Side-chain swaps in a minibinder against a Polyangium STAS/SEC14 domain protein

The starting design was a 73-residue minibinder that laid two helices against a largely helical patch of its target, a STAS/SEC14 domain-containing protein from Polyangium. All structures and binding outcomes described here were computed, and none was measured.

Target sequence: MRVGGHDIDVETPDLLILRIRREIFPADAEAFGAAMKAQTRGGTAFILSLIEGEIAMSATSRKAFIEAMRGIPRLVNAVVGASFGSRVLAQLVATAARVLARTGFDLAFFDDEPSARAWLRAQGCVACGAPSGPDRSSGLS

Starting binder sequence: QSLSEELQRKVLKKFDERTAFVEKLLQELAENGDQEETDEAVDKYFDRGERVFEALLKEAGDDDDDDDDDDDQ

A model of the two together, with the target as the first chain:
């Protein structure tokens, strides 16, 4: 689904994928929060955020985002491709969410999508890893 | 400018530590039940966050001798 300059996609059963390309306006933030709430399963929303450009967020957008997250007990957000400044913004948002929305907000940054998905899988995200399975027990000699 | 991955990680770690400390203070403020004061404090922290980050980045740039963990004996 396209929202402003961004995309919101769902990987069943429990992964939300945000493709973030530019400034996040208040309407975008509201849509992201609604999608996160819709994907909350067992009290946790699993988010893969793919940063594909320079991002920014006004105070109004931040407040809209925090309000939209209110009522979500836990967010687990893996961020891929964030510039150095975008990581700062994400940390500020996470702090605001934990203080104002009282959301358990776990945030981690990755250089590539496979690493982000592995981390989300470790946090309990089912969609992030069809089990590779024990592909072989031949790691011995 | 682009920074080495090691320097980026150090700067982000320091920023995260400072943010965690400020977050504790903000949560204590929120527990007092003053929603408007807490909203204002978070807004100010958010608005200052880029300046805090810039200061940490500048500090790391000025202090780029790599003796910060050079006590292997």
């Amino acid at each position: 689904m396209r929202v402003g300059g961004h995309d919101i996609d769902v990987e069943t059963p429990d992964l939300l994928i945000l493709r973030i390309r530019r400034e996040i306006f208040p309407a975008d933030a509201e849509a992201f929060g609604a999608a996160m709430k819709a994907q909350t399963r067992g009290g946790t929303a699993f988010i893969l955020s793919l940063i594909e450009g320079e991002i920014a967020m006004s105070a109004t957008s931040r407040k809209a985002f925090i309000e939209a997250m209110r009522g979500i007990p836990r967010l687990v957000n893996a961020v891929v491709g964030a510039s150095f400044g975008s990581r700062v913004l994400a940390q500020l948002v996470a702090t605001a969410a934990r203080v104002l929305a009282r959301t358990g907000f776990d945030l981690a940054f990755f250089d590539d999508e496979p690493s982000a998905r592995a981390w989300l899988r470790a946090q309990g995200c089912v969609a992030c890893g069809a089990p590779s399975g024990p592909d072989r027990s031949s790691g011995l000699s | 400018q682009s920074l080495s991955e090691e320097l980026q990680r150090k700067v982000l770690k320091k920023f995260d530590e400072r943010t965690a400390f400020v977050e504790k203070l903000l949560q204590e403020l929120a527990e007092n039940g003053d929603q408007e004061e807490t909203d204002e404090a978070v807004d100010k922290y958010f608005d200052r966050g880029e300046r805090v980050f810039e200061a940490l980045l500048k500090e790391a740039g000025d202090d780029d001798d790599d003796d910060d963990d050079d006590d292997d004996q």

At one end of the site, the binder's Leu3, Gln8, Val11, Leu12, Phe53 and Leu57 gathered around the target's Phe84. In the middle, binder Phe15, Tyr45 and Phe46 covered a nonpolar strip formed by target Val88, Leu89, Leu92 and Val93. At the other end, binder Leu26, Gln27 and Val42 met target Val99, with Val42 also reaching Ala96 and Leu100. Salt bridges ran along the edges, from binder Glu23 to target Arg98 and from binder Asp43 to target Arg62 and Lys63.

Each mutant was made from the best design so far, called the baseline, and compared with it.

With L26N, predicted binding deteriorated relative to the baseline. Leu26, in the binder's first helix, had rested against target Val99, and the mutant had no reliable bound model. A polar amide is a poor partner for valine's methyl groups, so the swap probably cost a hydrophobic contact. Leu26 was retained.

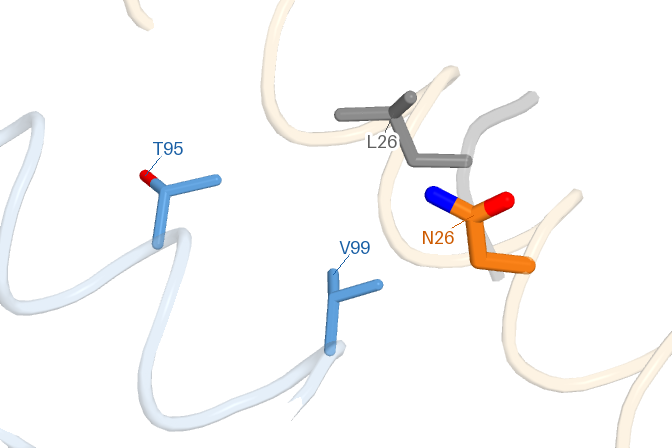
The L26N swap beside target Thr95 and Val99, with the old side chain in gray, the new one in orange and target residues in blue. These views use one predicted model apiece and draw its polar contacts as dashes; the text counts only contacts that most of the models share.

Taken together, Q27N, F46I and F53W gave a mutant predicted to bind more tightly than the baseline. In the binder, Asn27 only grazed target Arg98 and Val99, whereas Gln27 had leaned on Val99. Ile46 kept the phenylalanine's contact with target Arg62 but gave up Leu89, Leu92 and Val93, and Trp53 covered target Phe84 and Val88 as Phe53 had. The salt bridge to target Arg62 passed from binder Asp43 to Asp47. The larger tryptophan ring may have buried more surface, but the contacts did not explain the gain, and no swap was tested alone. All three were carried forward.

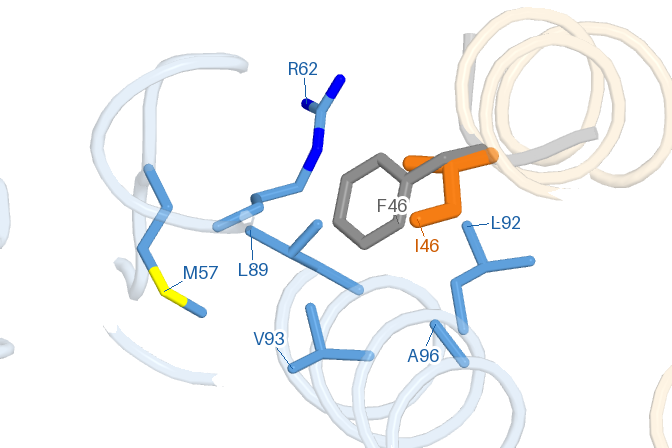
The F46I swap among target Arg62, Leu89, Leu92, Val93 and Ala96.

V42S was expected to weaken binding greatly. Val42, in the binder's second helix, had sat against target Ala96, Val99 and Leu100, and with serine the complex could not be modelled with confidence. A small hydroxyl side chain would probably leave this nonpolar patch underfilled and lack a hydrogen-bonding partner. The swap was discarded.

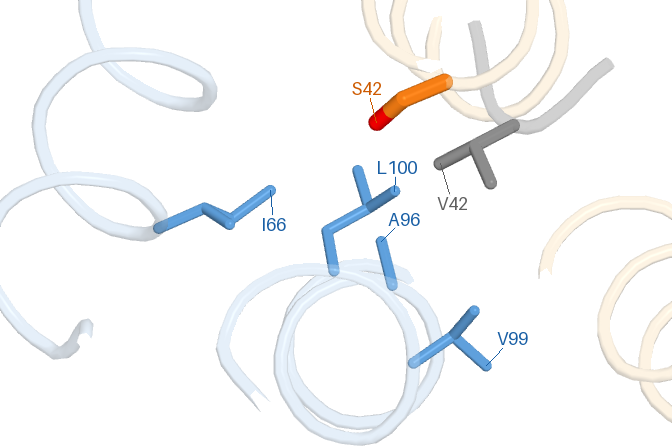
The V42S swap near target Ile66, Ala96, Val99 and Leu100.

The T19L mutant showed reduced predicted binding. Thr19, in the binder's first helix, had only brushed target Thr95, and the leucine version had no dependable placement. So light a contact explained little, although a bulkier, wholly nonpolar group may have been ill suited to the neighboring threonine hydroxyl. The baseline stood.

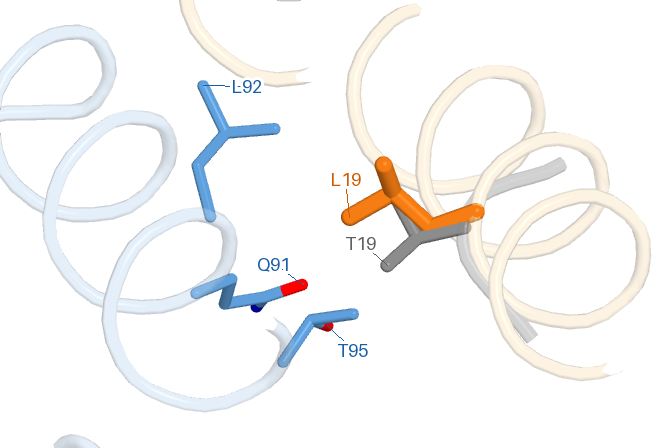
The T19L swap near target Gln91, Leu92 and Thr95.

Once I46M was introduced, the modelled interaction strengthened. Binder Ile46 had packed only against target Arg62. Met46 kept that contact, added a backbone hydrogen bond with the same residue, and reached target Ile66 and Ala96, although binder Asp47 lost its salt bridge to Arg62. Methionine is long, unbranched and flexible, which plausibly let it enter space that the more rigid isoleucine could not reach. This mutant became the baseline.

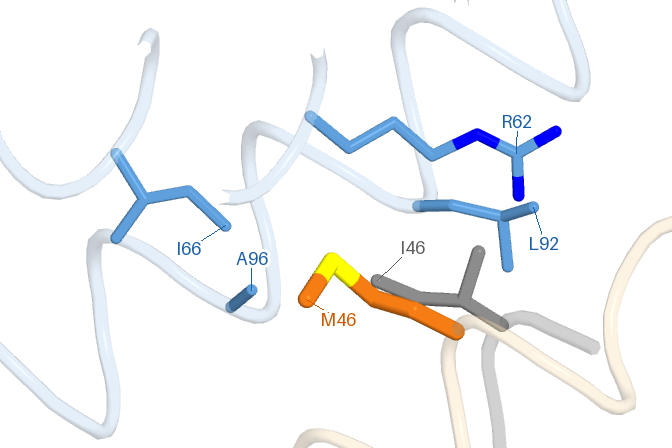
The I46M swap among target Arg62, Ile66, Leu92 and Ala96.

With F15V, computed binding fell far below the baseline. The ring of binder Phe15 had lain across target Val88 and Leu92, and no convincing complex emerged without it. Valine is also hydrophobic, but was probably too short to span those residues from the first helix. Phe15 stayed.

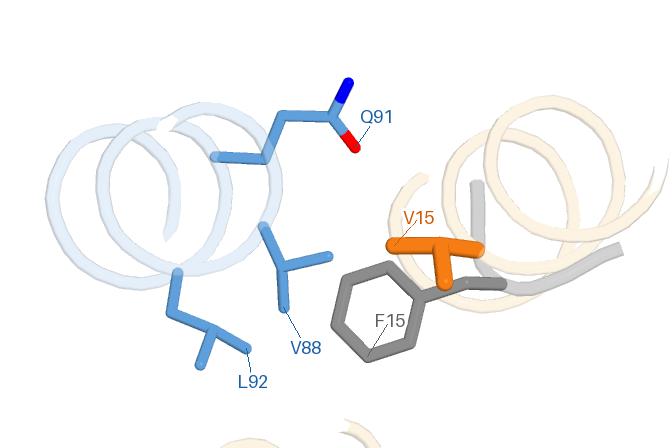
The F15V swap facing target Val88, Gln91 and Leu92.

Taken alone, E50L gave a mutant predicted to bind much less tightly than the baseline. Glu50, in the binder's second helix, had formed a salt bridge with target Arg62, and the mutant's position on the target was uncertain. Leucine cannot pair with a charge, and in this background the interface may have depended on that pairing. The swap was not adopted.

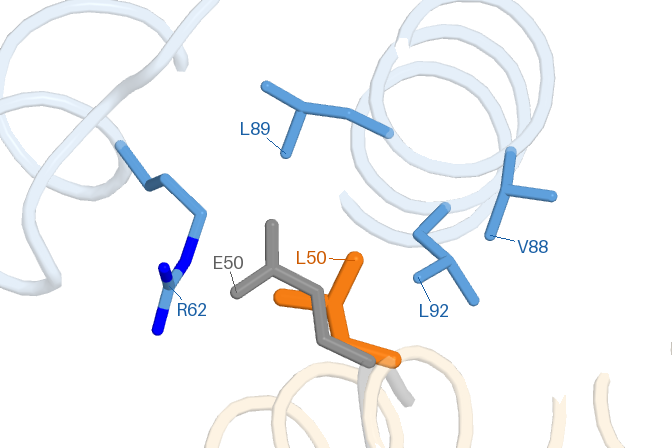
The E50L swap near target Arg62, Val88, Leu89 and Leu92.

The combination of F15I, M46V, D47E and G49L was expected to weaken binding sharply. It shortened binder Phe15, which covered target Val88 and Leu92, and Met46, which reached target Arg62, Ile66 and Ala96. It also enlarged two lightly engaged binder residues, Asp47 near target Ala59 and Gly49 near Val88 and Leu92. No trustworthy pose resulted. Branched, shorter side chains at 15 and 46 were plausible causes given the earlier single swaps, but the effects could not be separated. None was kept.

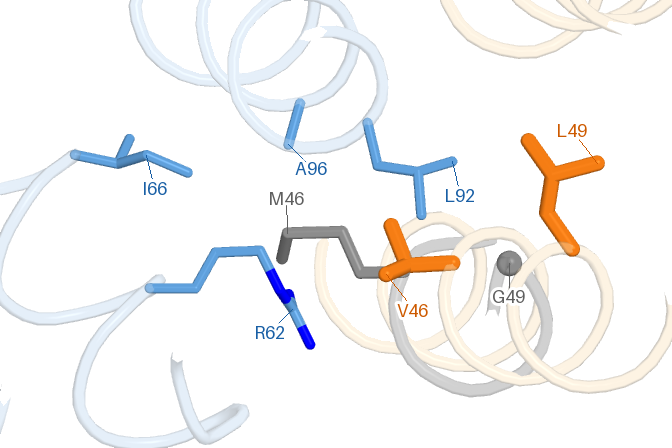
The M46V and G49L swaps near target Arg62, Ile66, Leu92 and Ala96.

The mutant carrying N27H, E31M and E50G showed greatly reduced predicted binding. Binder Asn27 had made only glancing contact with target Val99, Glu31 had no persistent partner, and Glu50 had paired with target Arg62. The bound arrangement was left unresolved. Glycine removed that salt bridge, offered no packing in return and tends to destabilize helices, making it a reasonable but unproven suspect. The baseline was unchanged.

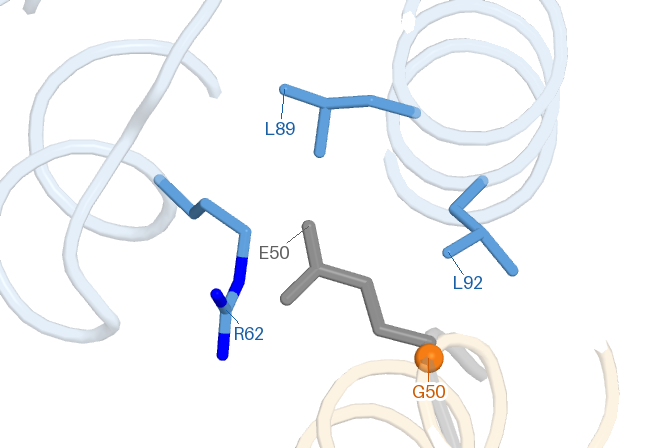
The E50G swap near target Arg62, Leu89 and Leu92.

Once L26M was introduced, the modelled interaction weakened markedly. Binder Leu26 had packed against target Val99, and the methionine mutant could not be placed reliably. Because both a polar and a nonpolar replacement fared worse, the position seemed to depend on leucine's branched shape as well as its hydrophobicity. Leucine remained.

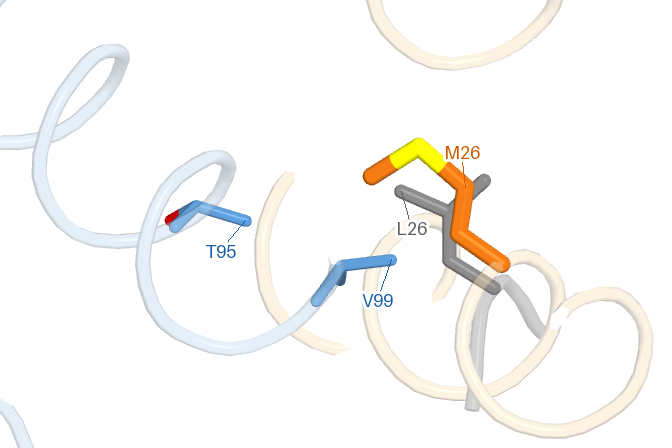
The L26M swap beside target Thr95 and Val99.

With E23D, predicted binding deteriorated severely. Glu23, in the binder's first helix, had lain along target Thr95 and Arg98 and formed a salt bridge with the arginine. The mutant had no credible bound model. Aspartate keeps the charge but is shorter by a methylene, which probably compromised both reach and packing. The swap was dropped.

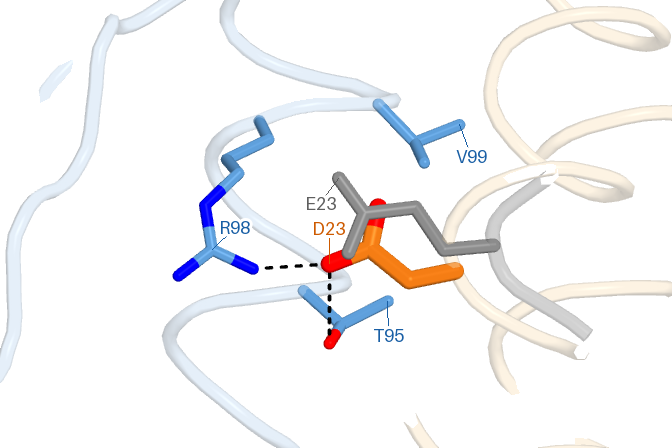
The E23D swap facing target Thr95, Arg98 and Val99.

On its own, E5Q gave a mutant predicted to bind far less tightly than the baseline. Glu5, near the binder's N-terminus, had touched target Phe84, and the glutamine version gave no settled pose. The two side chains are almost the same size, and the contacts did not account for so large a loss. Glu5 was kept.

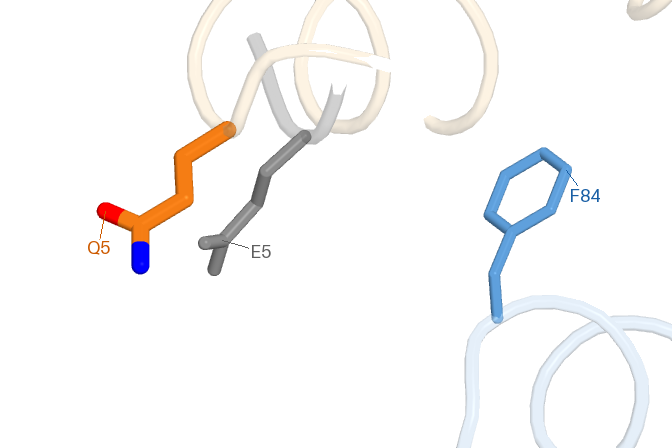
The E5Q swap beside target Phe84.

Together, E23R, D39L and V42F were expected to weaken binding substantially. Binder Glu23 had paired with target Arg98, Asp39 had skimmed target Leu100, and Val42 had fitted against target Ala96, Val99 and Leu100. The resulting complex was too uncertain to interpret. Arginine at 23 would face a like charge, and phenylalanine at 42 might crowd a space suited to valine, but neither effect was isolated. All three swaps were set aside.

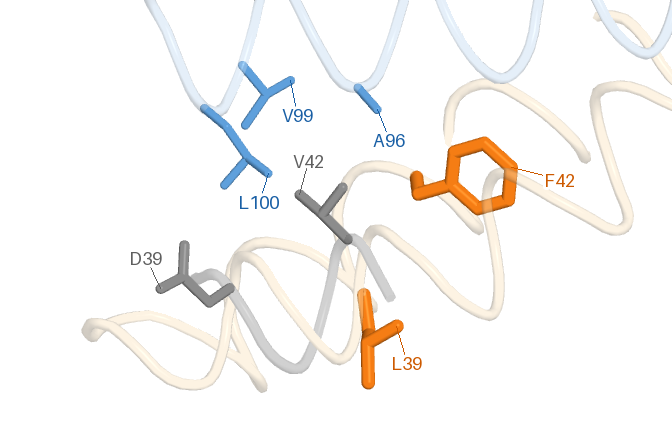
The V42F and D39L swaps, overlaid on the baseline pose, near target Ala96, Val99 and Leu100.

The mutant with L12V, A30S and T38N showed much lower predicted binding. Binder Leu12 had rested on target Phe84, while Ala30 had lain at the fringe of target Arg102 and Thr38 at that of Val99 and Leu100. No well-defined complex was obtained. Shortening Leu12 may have loosened the cover over Phe84, although the two more polar replacements could also have contributed. The baseline was retained.

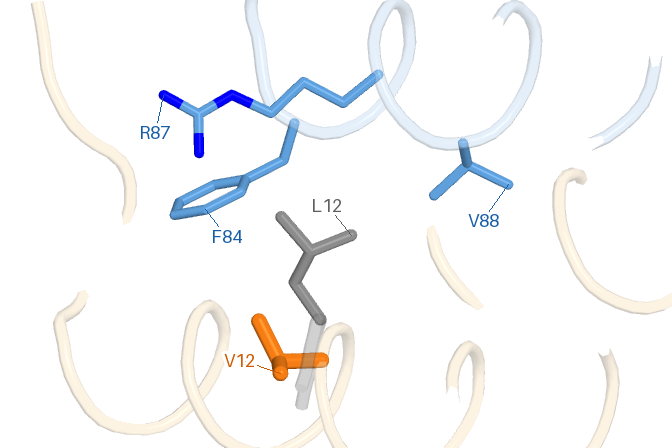
The L12V swap near target Phe84, Arg87 and Val88.

Once E6A, T19N, D43F and D64A were introduced, the modelled interaction strengthened greatly. Binder Phe43 exchanged the aspartate's salt bridge with target Lys63 for packing against Lys63, Ile66 and Leu100. Binder Asn19 donated or accepted a hydrogen bond with target Thr95, against which Thr19 had by then been packing. Binder positions 6 and 64 had no lasting target contact before or after.

Elsewhere in the binder, Phe15 gained contact with target Gln91, Glu23 a hydrogen bond to Thr95, and Met46 contact with Leu92, while Tyr45 lost contact with Thr95. An aromatic ring over exposed nonpolar surface and an amide beside a hydroxyl were both plausible contributors, but the gain could be assigned only to the set. All four swaps entered the baseline.

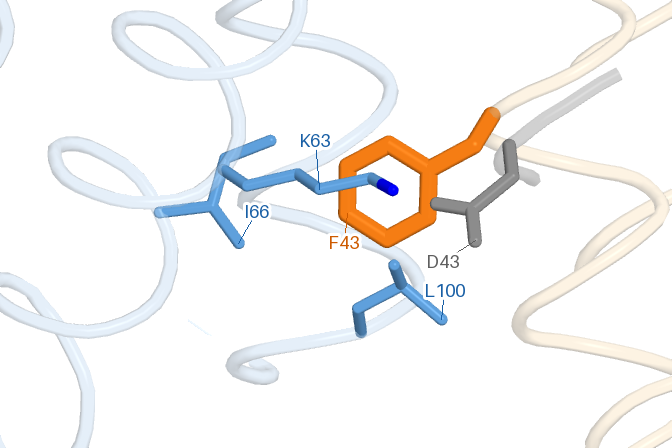
The D43F swap against target Lys63, Ile66 and Leu100.

With E50L on this baseline, predicted binding improved. Binder Leu50 gave up the glutamate's salt bridge to target Arg62 and packed against Arg62, Leu89 and Leu92, while binder Asp47 paired with the arginine in the resulting model. The same swap had been strongly unfavorable earlier. One interpretation was that the intervening swaps, perhaps through Phe43 and Asn19, secured the binder well enough for a charge pair to be traded for hydrophobic burial. The swap was kept.

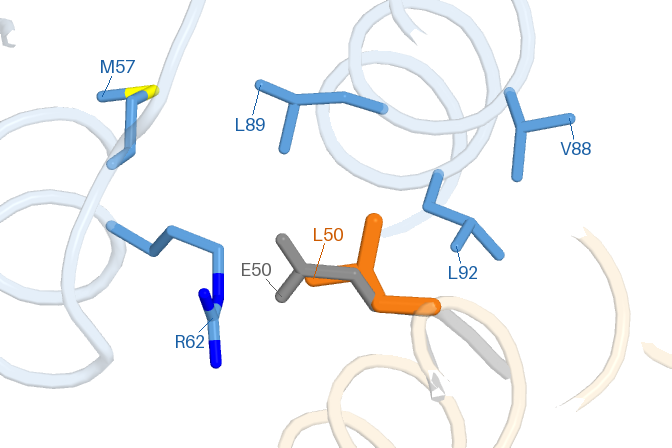
The E50L swap among target Met57, Arg62, Val88, Leu89 and Leu92.

That mutant was the best design overall, with a confidently modelled interface and far better predicted binding than the start. It carried E6A, T19N, Q27N, D43F, F46M, E50L, F53W and D64A.

Final binder sequence: QSLSEALQRKVLKKFDERNAFVEKLLNELAENGDQEETDEAVFKYMDRGLRVWEALLKEAGDDADDDDDDDDQ

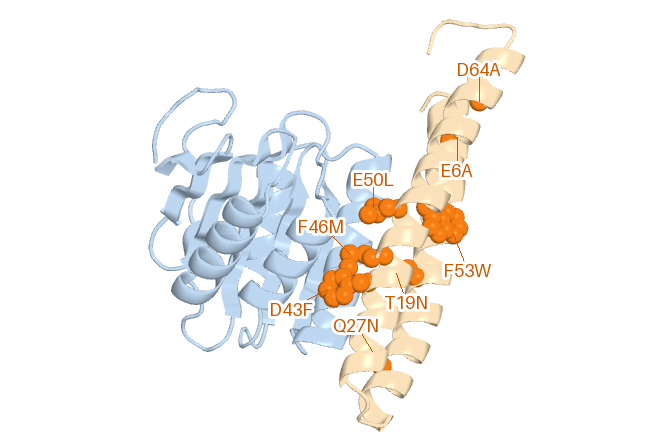
The final complex, with the target in pale blue, the binder in pale orange and side chains that differ from the start as orange spheres.

Overall, the predictions favored closely fitted nonpolar side chains along the target's hydrophobic strip. In the binder's first helix, these were an aromatic Phe15 over target Val88 and Leu92, and Leu26 against Val99. In the second, they were a compact Val42 at target Ala96, Val99 and Leu100, and a long, flexible Met46 between Arg62 and Ala96. Leu50 beside target Leu89 and Leu92 was favored only once the surrounding interface had changed. Binder Phe43 over target Ile66 and Leu100 and Trp53 on Val88 belonged to favorable combinations, while Leu12 and Leu57 covered target Phe84.

At the polar edges, the predictions favored a full-length glutamate at binder position 23 for target Arg98 and, for unclear reasons, glutamate at 5. The best model also placed binder Asn19 at target Thr95 and Asp47 at target Arg62. The changes to avoid, by these predictions, were shortening binder residues 15 or 23, making 26 or 42 polar, putting methionine at 26 or leucine at 19, and removing the Glu50 salt bridge before the rest of the interface could support its loss.